Researcher: The target is human tyrosine-protein phosphatase non-receptor type 20 (PTPN20): IMQEFMALELKNLPGEFNSGNQPSNREKNRYRDILPYDSTRVPLGKSKDYINASYIRIVNCGEEYFYIATQGPLLSTIDDFWQMVLENNSNVIAMITREIEGGIIKCYHYWPISLKKPLELKHFRVFLENYQILQYFIIRMFQVVEKSTGTSHSVKQLQFTKWPDHGTPASADSFIKYIRYARKSHLTGPMVVHCSAGIGRTGVFLCVDVVFCAIVKNCSFNIMDIVAQMREQRSGMVQTKEQYHFCYDIVLEV

The starting nanobody, numbered sequentially along its chain, is: QVQLQESGGGLVQPGGSLRLSCAASGFTFSDYAMSWVRQAPGEGREWVSSISSSGGSTYYADSVKGRFTIARDNVKNTLYLLMDSLKSDDTAVYYCAKYGSHIEYGDYSPLKGYFDYWGQGTQVTVSS

Modelled complex:
Amino acid sequence: IMQEFMALELKNLPGEFNSGNQPSNREKNRYRDILPYDSTRVPLGKSKDYINASYIRIVNCGEEYFYIATQGPLLSTIDDFWQMVLENNSNVIAMITREIEGGIIKCYHYWPISLKKPLELKHFRVFLENYQILQYFIIRMFQVVEKSTGTSHSVKQLQFTKWPDHGTPASADSFIKYIRYARKSHLTGPMVVHCSAGIGRTGVFLCVDVVFCAIVKNCSFNIMDIVAQMREQRSGMVQTKEQYHFCYDIVLEV
Amino acid sequence: QVQLQESGGGLVQPGGSLRLSCAASGFTFSDYAMSWVRQAPGEGREWVSSISSSGGSTYYADSVKGRFTIARDNVKNTLYLLMDSLKSDDTAVYYCAKYGSHIEYGDYSPLKGYFDYWGQGTQVTVSS
Repeated sequence: IMQEFMALELKNLPGEFNSGNQPSNREKNRYRDILPYDSTRVPLGKSKDYINASYIRIVNCGEEYFYIATQGPLLSTIDDFWQMVLENNSNVIAMITREIEGGIIKCYHYWPISLKKPLELKHFRVFLENYQILQYFIIRMFQVVEKSTGTSHSVKQLQFTKWPDHGTPASADSFIKYIRYARKSHLTGPMVVHCSAGIGRTGVFLCVDVVFCAIVKNCSFNIMDIVAQMREQRSGMVQTKEQYHFCYDIVLEV
Repeated sequence: QVQLQESGGGLVQPGGSLRLSCAASGFTFSDYAMSWVRQAPGEGREWVSSISSSGGSTYYADSVKGRFTIARDNVKNTLYLLMDSLKSDDTAVYYCAKYGSHIEYGDYSPLKGYFDYWGQGTQVTVSS
């Protein structure tokens, strides 16, 4: 496991970050050094405007699994985030962070606060229709209405609330249940997955989701290969050796 | 010039209550999330509570949940911390802290501070 992680860290991956490094886009990044590749970034609208988000396609046993890995939205990027979700027809958002952890803002509260008052965006209105607080995660059901057409789109947000401030969960069971629920909830478009930077916990989620799908299909899998595929499409996916080891720990518990 | 001035600290018996205030000036208060942070004698700073710019979302450290309430008045530019059921472990200097507009400039690091300005602090002492 350690030798695999070191090999992944040493691999020289070609790619450019010109869009994220443009002066006009620097304020759209939560972390200046965690950027999407130009080749795999998610474009916004016809102008292909910038958001810190990457398409991730993982191939295993002839099956393709499609995600958007992104940072936790900033105050200034909430409109862009919802535009991305709608333009890609995504119905699931997996949020693997609390808004503030240890006094540090990890992600802005980008959804409507109450059932009574919608979130008003430039082109959309987002309604919180229902929510359910479970032991390990919060389920929120949104209706997103495009103002110009009246067309609505249902989005389910799943916020995992039990990732510790440091390291990885001591028990994989709660995270396994979360991932399985997220996969069962998926209907359309890529699954949108984020934490704070969109590379660490997000990478663990994607890796484990692909492995679970492979197990269900009685198909082989290789965690190193899955992580390597992710890293080609968003730099630094599965950020630490502890997170990489946790991917194996979860698989052994299943 | 950003100024944060805390008040309302003092000596209180265990089980008692205090209300801390932080008067803010030199910036548009309603645009920024705010926080209370405390420092006990001989220890590092400990995050206590945070509140969103609008006041719609509140966050608490596990050690104070259910006992402390953070609030803000965006008309008076004032941050509050209502402290109930005080314990000796709550003895500390309490600081009002302002988040920056972009809280993670620079390299990714979970240890970098998110606060760009601090008050002078107000002493809270809980003793029998």

Modeller: All structures and outcomes here are computed predictions, with no binding measurements behind them.

Researcher: What do Y99E, S101L and K112E do in the binder's CDR3 loop?

Modeller: The variant ranks as poorly as the start, which remains the incumbent. Neither docks convincingly, so no contacts can be trusted.

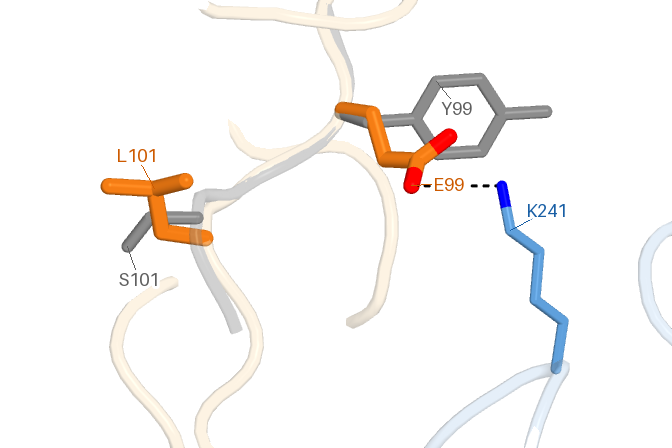
Y99E and S101L near target K241, with the old binder overlaid on the new pose, old side chains gray, new ones orange and target residues blue. In every panel, a dashed line is a polar contact in that particular model; the discussion ignores those that don't recur across predictions.

Researcher: What about I103Y, G106W and Y114F, also in CDR3?

Modeller: The ranking is just as poor, and the start stays. The extra aromatic bulk brings no defined binding mode.

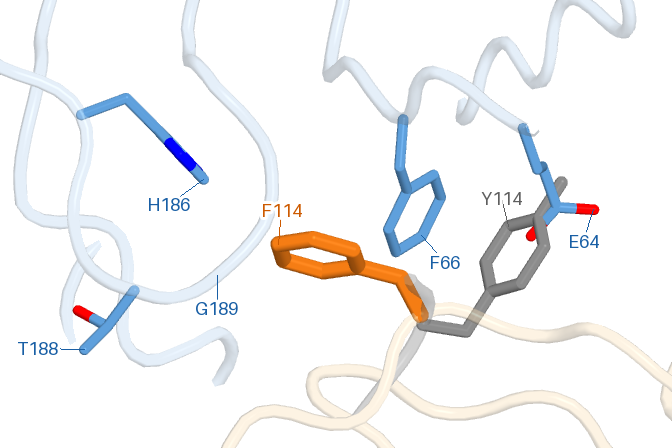
Y114F in an overlay, with target E64, F66, H186, T188 and G189.

Researcher: And S57K in CDR2, with E104D, Y108R and P110M in CDR3?

Modeller: Predicted affinity is no better, so these are dropped. The more positively charged binder still lacks a reliable placement.

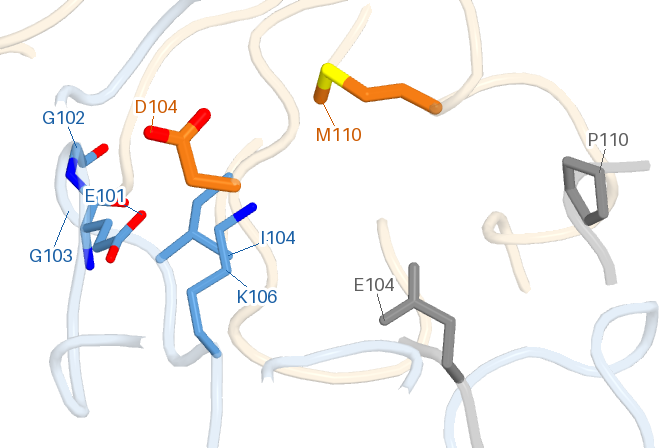
E104D and P110M in an overlay, with target E101, G102, G103, I104 and K106.

Researcher: Suppose Y99E, S101L and K112E are combined with I103F?

Modeller: That ranks higher and becomes the incumbent. The other three mutations did not help by themselves, so I103F makes the difference in this background. A ring offers more nonpolar surface, but the pose is too uncertain to show what it meets.

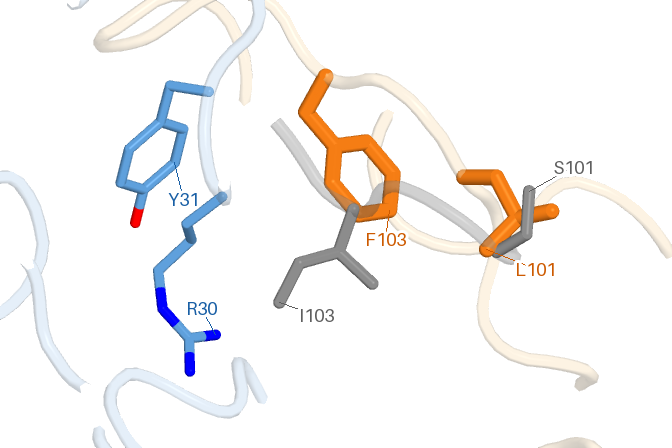
I103F and S101L in an overlay, with target R30 and Y31.

Researcher: From there, what do S57R and F103L do?

Modeller: They are predicted to weaken binding and are discarded. Without a dependable pose, I cannot blame either the added charge or the lost ring.

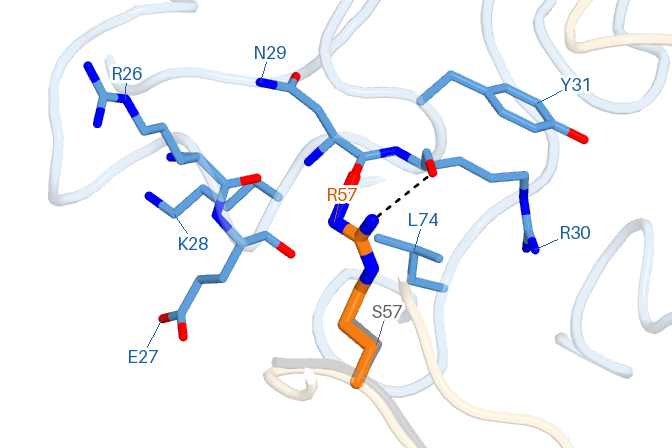
S57R in an overlay, with target R26 through Y31 and L74.

Researcher: How about S50W and Y59W in CDR2, plus Y114H in CDR3?

Modeller: The set is computed to be unfavorable, so the incumbent holds. Two tryptophans might crowd CDR2, but there are no trustworthy contacts to explain the result.

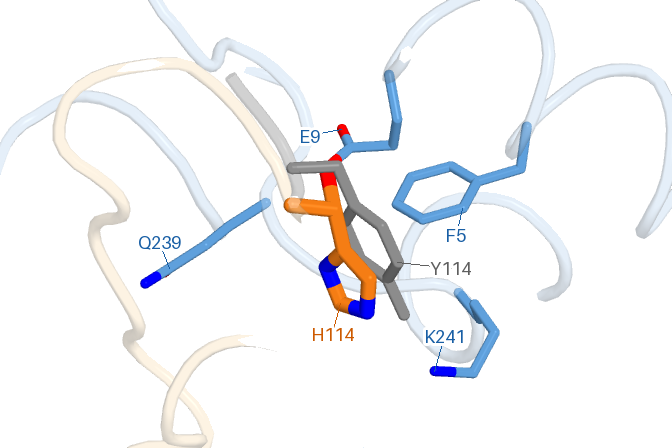
Y114H in an overlay, with target F5, E9, Q239 and K241.

Researcher: And the CDR3 pair H102T and F103L?

Modeller: It ranks lower and is not kept. The docking remains unsettled, leaving the cause unclear.

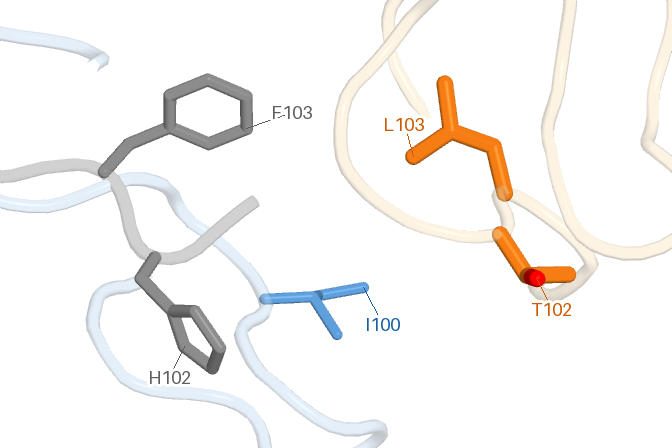
F103L and H102T in an overlay, with target I100.

Researcher: What happens with S57Y, L101P and H102T?

Modeller: Predicted affinity is far higher, and this new incumbent has a well-defined pose. Binder Y57 lies against target L75, Y108 and H109 and hydrogen-bonds to the H109 backbone, a setting that suits a ring with a polar tip. Binder P101 makes no lasting contact, and T102 only grazes target R32. Proline may help by restricting CDR3's shape, but no single mutation can take the credit.

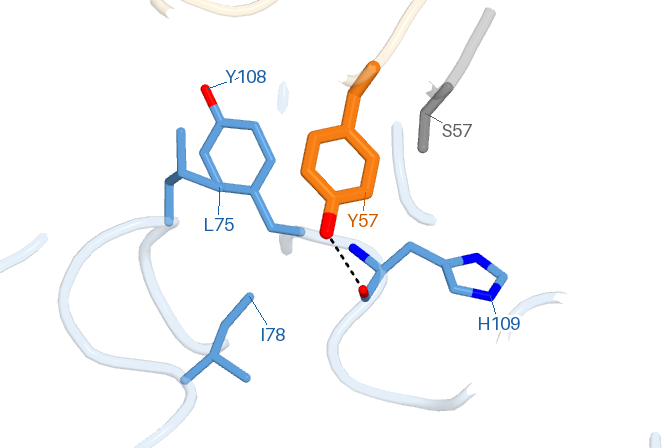
S57Y with target L75, I78, Y108 and H109.

Researcher: What do F103L and D107E do to that design?

Modeller: They are computed to be unfavorable, and the incumbent stays. Either residue at binder 103 rests on target Y31 and forms a backbone-to-backbone hydrogen bond with target R32. Binder D107 only skims target D165, Q239 and Q243, whereas the longer E107 approaches target E242, suggesting repulsion between the acids. Elsewhere, binder P110 gains packing with target G102 and I104, while binder Y59 and L111 lose theirs with target E99 and G103, respectively.

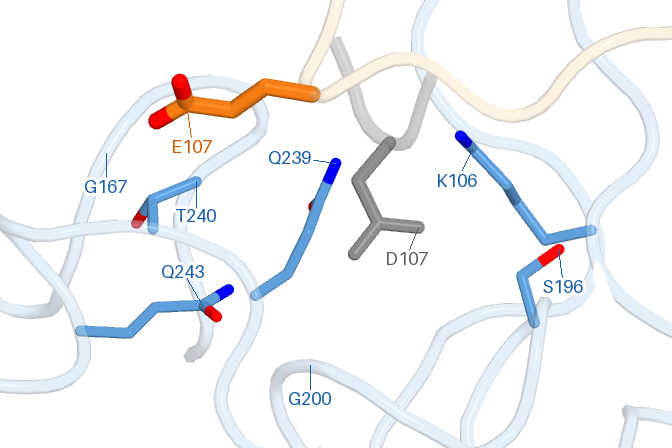
D107E with target K106, G167, S196, G200, Q239, T240 and Q243.

Researcher: And D31R in CDR1, together with P101S and F103L?

Modeller: These are predicted to strengthen binding, and all three carry forward. Binder positions 31 and 101 have no persistent target contact before or after, and L103 preserves the contacts with target Y31 and R32. Binder Y108 gains packing against target I104, so the benefit may be indirect. F103L has now appeared in both higher- and lower-ranked variants, which suggests that leucine is adequate and its companions matter.

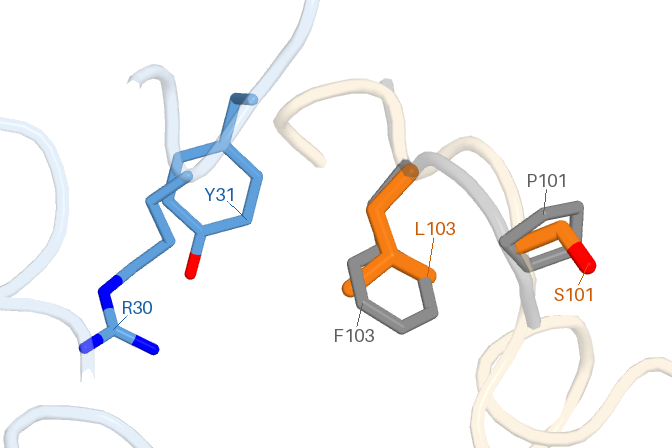
F103L and P101S with target R30 and Y31.

Researcher: What does Y57N do alone?

Modeller: Predicted affinity is about the same, so Y57 stays. Asparagine only brushes target Y108 and H109, giving up the ring's packing and the hydrogen bond. Binder T102 gains a hydrogen bond to target R26, which may compensate. Well placed as it looks, the tyrosine appears dispensable in this background.

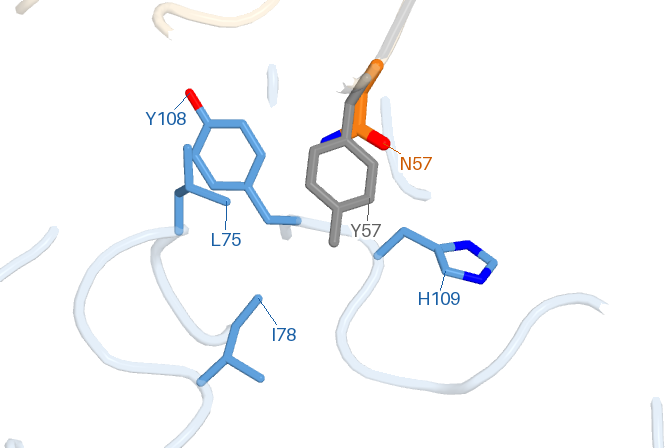
Y57N with target L75, I78, Y108 and H109.

Researcher: How do T102H, G106A and D107E fare in CDR3?

Modeller: They rank about level with the incumbent, which stands. Binder H102 lies against target R32 as threonine did, and A106 just reaches target Q239, where glycine had no steady contact. Binder 107 trades a glancing contact with target H166 for packing against T240, so glutamate here need not meet a like charge. Binder Y108 shifts from target I104 to H166, and binder Y114 loses its hydrogen bond to the target I105 backbone. Gains and losses may cancel.

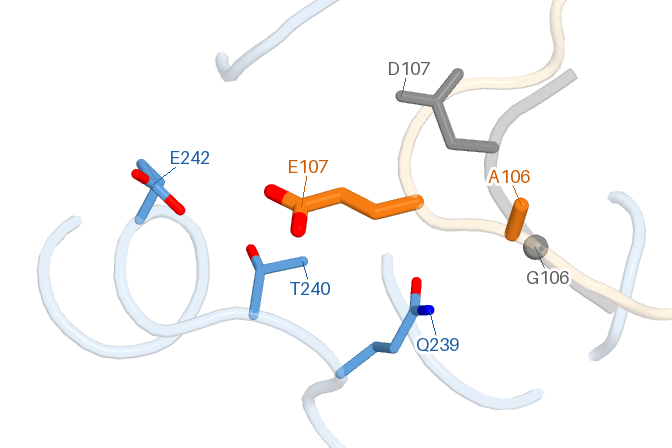
D107E and G106A in an overlay, with target Q239, T240 and E242.

Researcher: And T102Q by itself?

Modeller: It is computed to be roughly neutral and is not adopted. Glutamine replaces packing against target R32 with a hydrogen bond, and binder S109 gains another to target H166. These bonds may merely repay the cost of taking polar groups out of water.

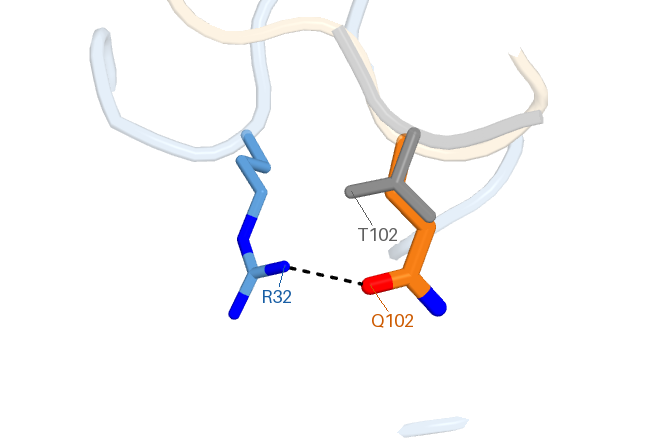
T102Q with target R32.

Researcher: What about T102H, G106D and D107S?

Modeller: That variant ranks far lower and is rejected. Unlike glycine, binder D106 reaches the target's phosphate-binding loop, pressing against C195 and G200 and hydrogen-bonding to the S196 and G200 backbones. However, binder 102 loses target R32, binder Y105 loses target I199, and binder Y114 loses its bond to target I105. Binder 107 remains marginal, now near target K106 and D165. Burying an acid and disturbing CDR3 may outweigh both the new bonds and the separation of binder E104 from like-charged target D33, though the mutations' effects cannot be disentangled.

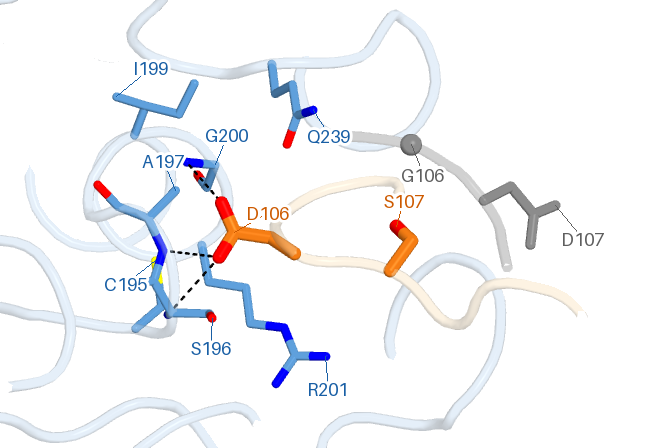
G106D and D107S in an overlay, with target C195, S196, A197, I199, G200, R201 and Q239.

Researcher: Which design comes out best overall?

Modeller: The incumbent with D31R, S57Y, Y99E, H102T, I103L and K112E, and serine restored at 101, ranks far higher than the start and has a confidently predicted interface: QVQLQESGGGLVQPGGSLRLSCAASGFTFSRYAMSWVRQAPGEGREWVSSISSSGGYTYYADSVKGRFTIARDNVKNTLYLLMDSLKSDDTAVYYCAKEGSTLEYGDYSPLEGYFDYWGQGTQVTVSS

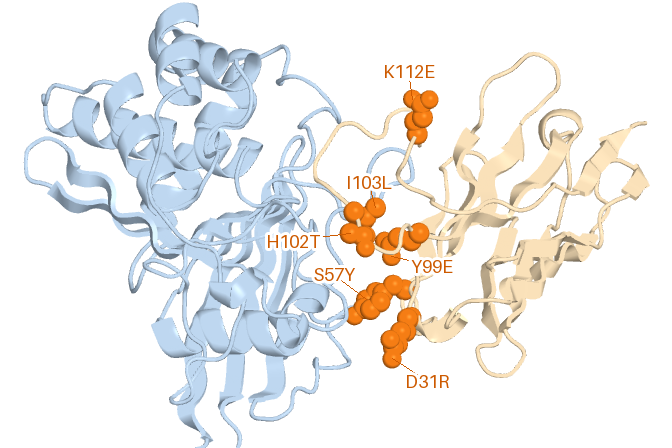
The whole final complex, with the target pale blue, the binder pale orange and side chains that differ from the start as orange spheres.

Researcher: So what does this target want from a binder?

Modeller: The predictions favor a CDR3 that presents nonpolar and aromatic side chains to the target's loops. Leucine or phenylalanine at binder 103 covers target Y31. Binder Y105 nestles among target Y31, I34, A197 and I199 and hydrogen-bonds to Q239, while binder Y108, L111 and Y114 gather around target I104. Binder E104 supplies a salt bridge to target R32, despite nearby D33. Outside CDR3, binder W47 and Y59 meet target I100, and binder S52 and Y57 meet target Y108. Most of these roles are inferred from contacts rather than isolated mutations.

There is latitude at binder 57, for tyrosine or asparagine, and at 102, for threonine or glutamine. The predictions disfavor combinations that put an acid at binder 107 beside target E242, or insert one at binder 106 beside target C195 at the expense of the surrounding CDR3 contacts.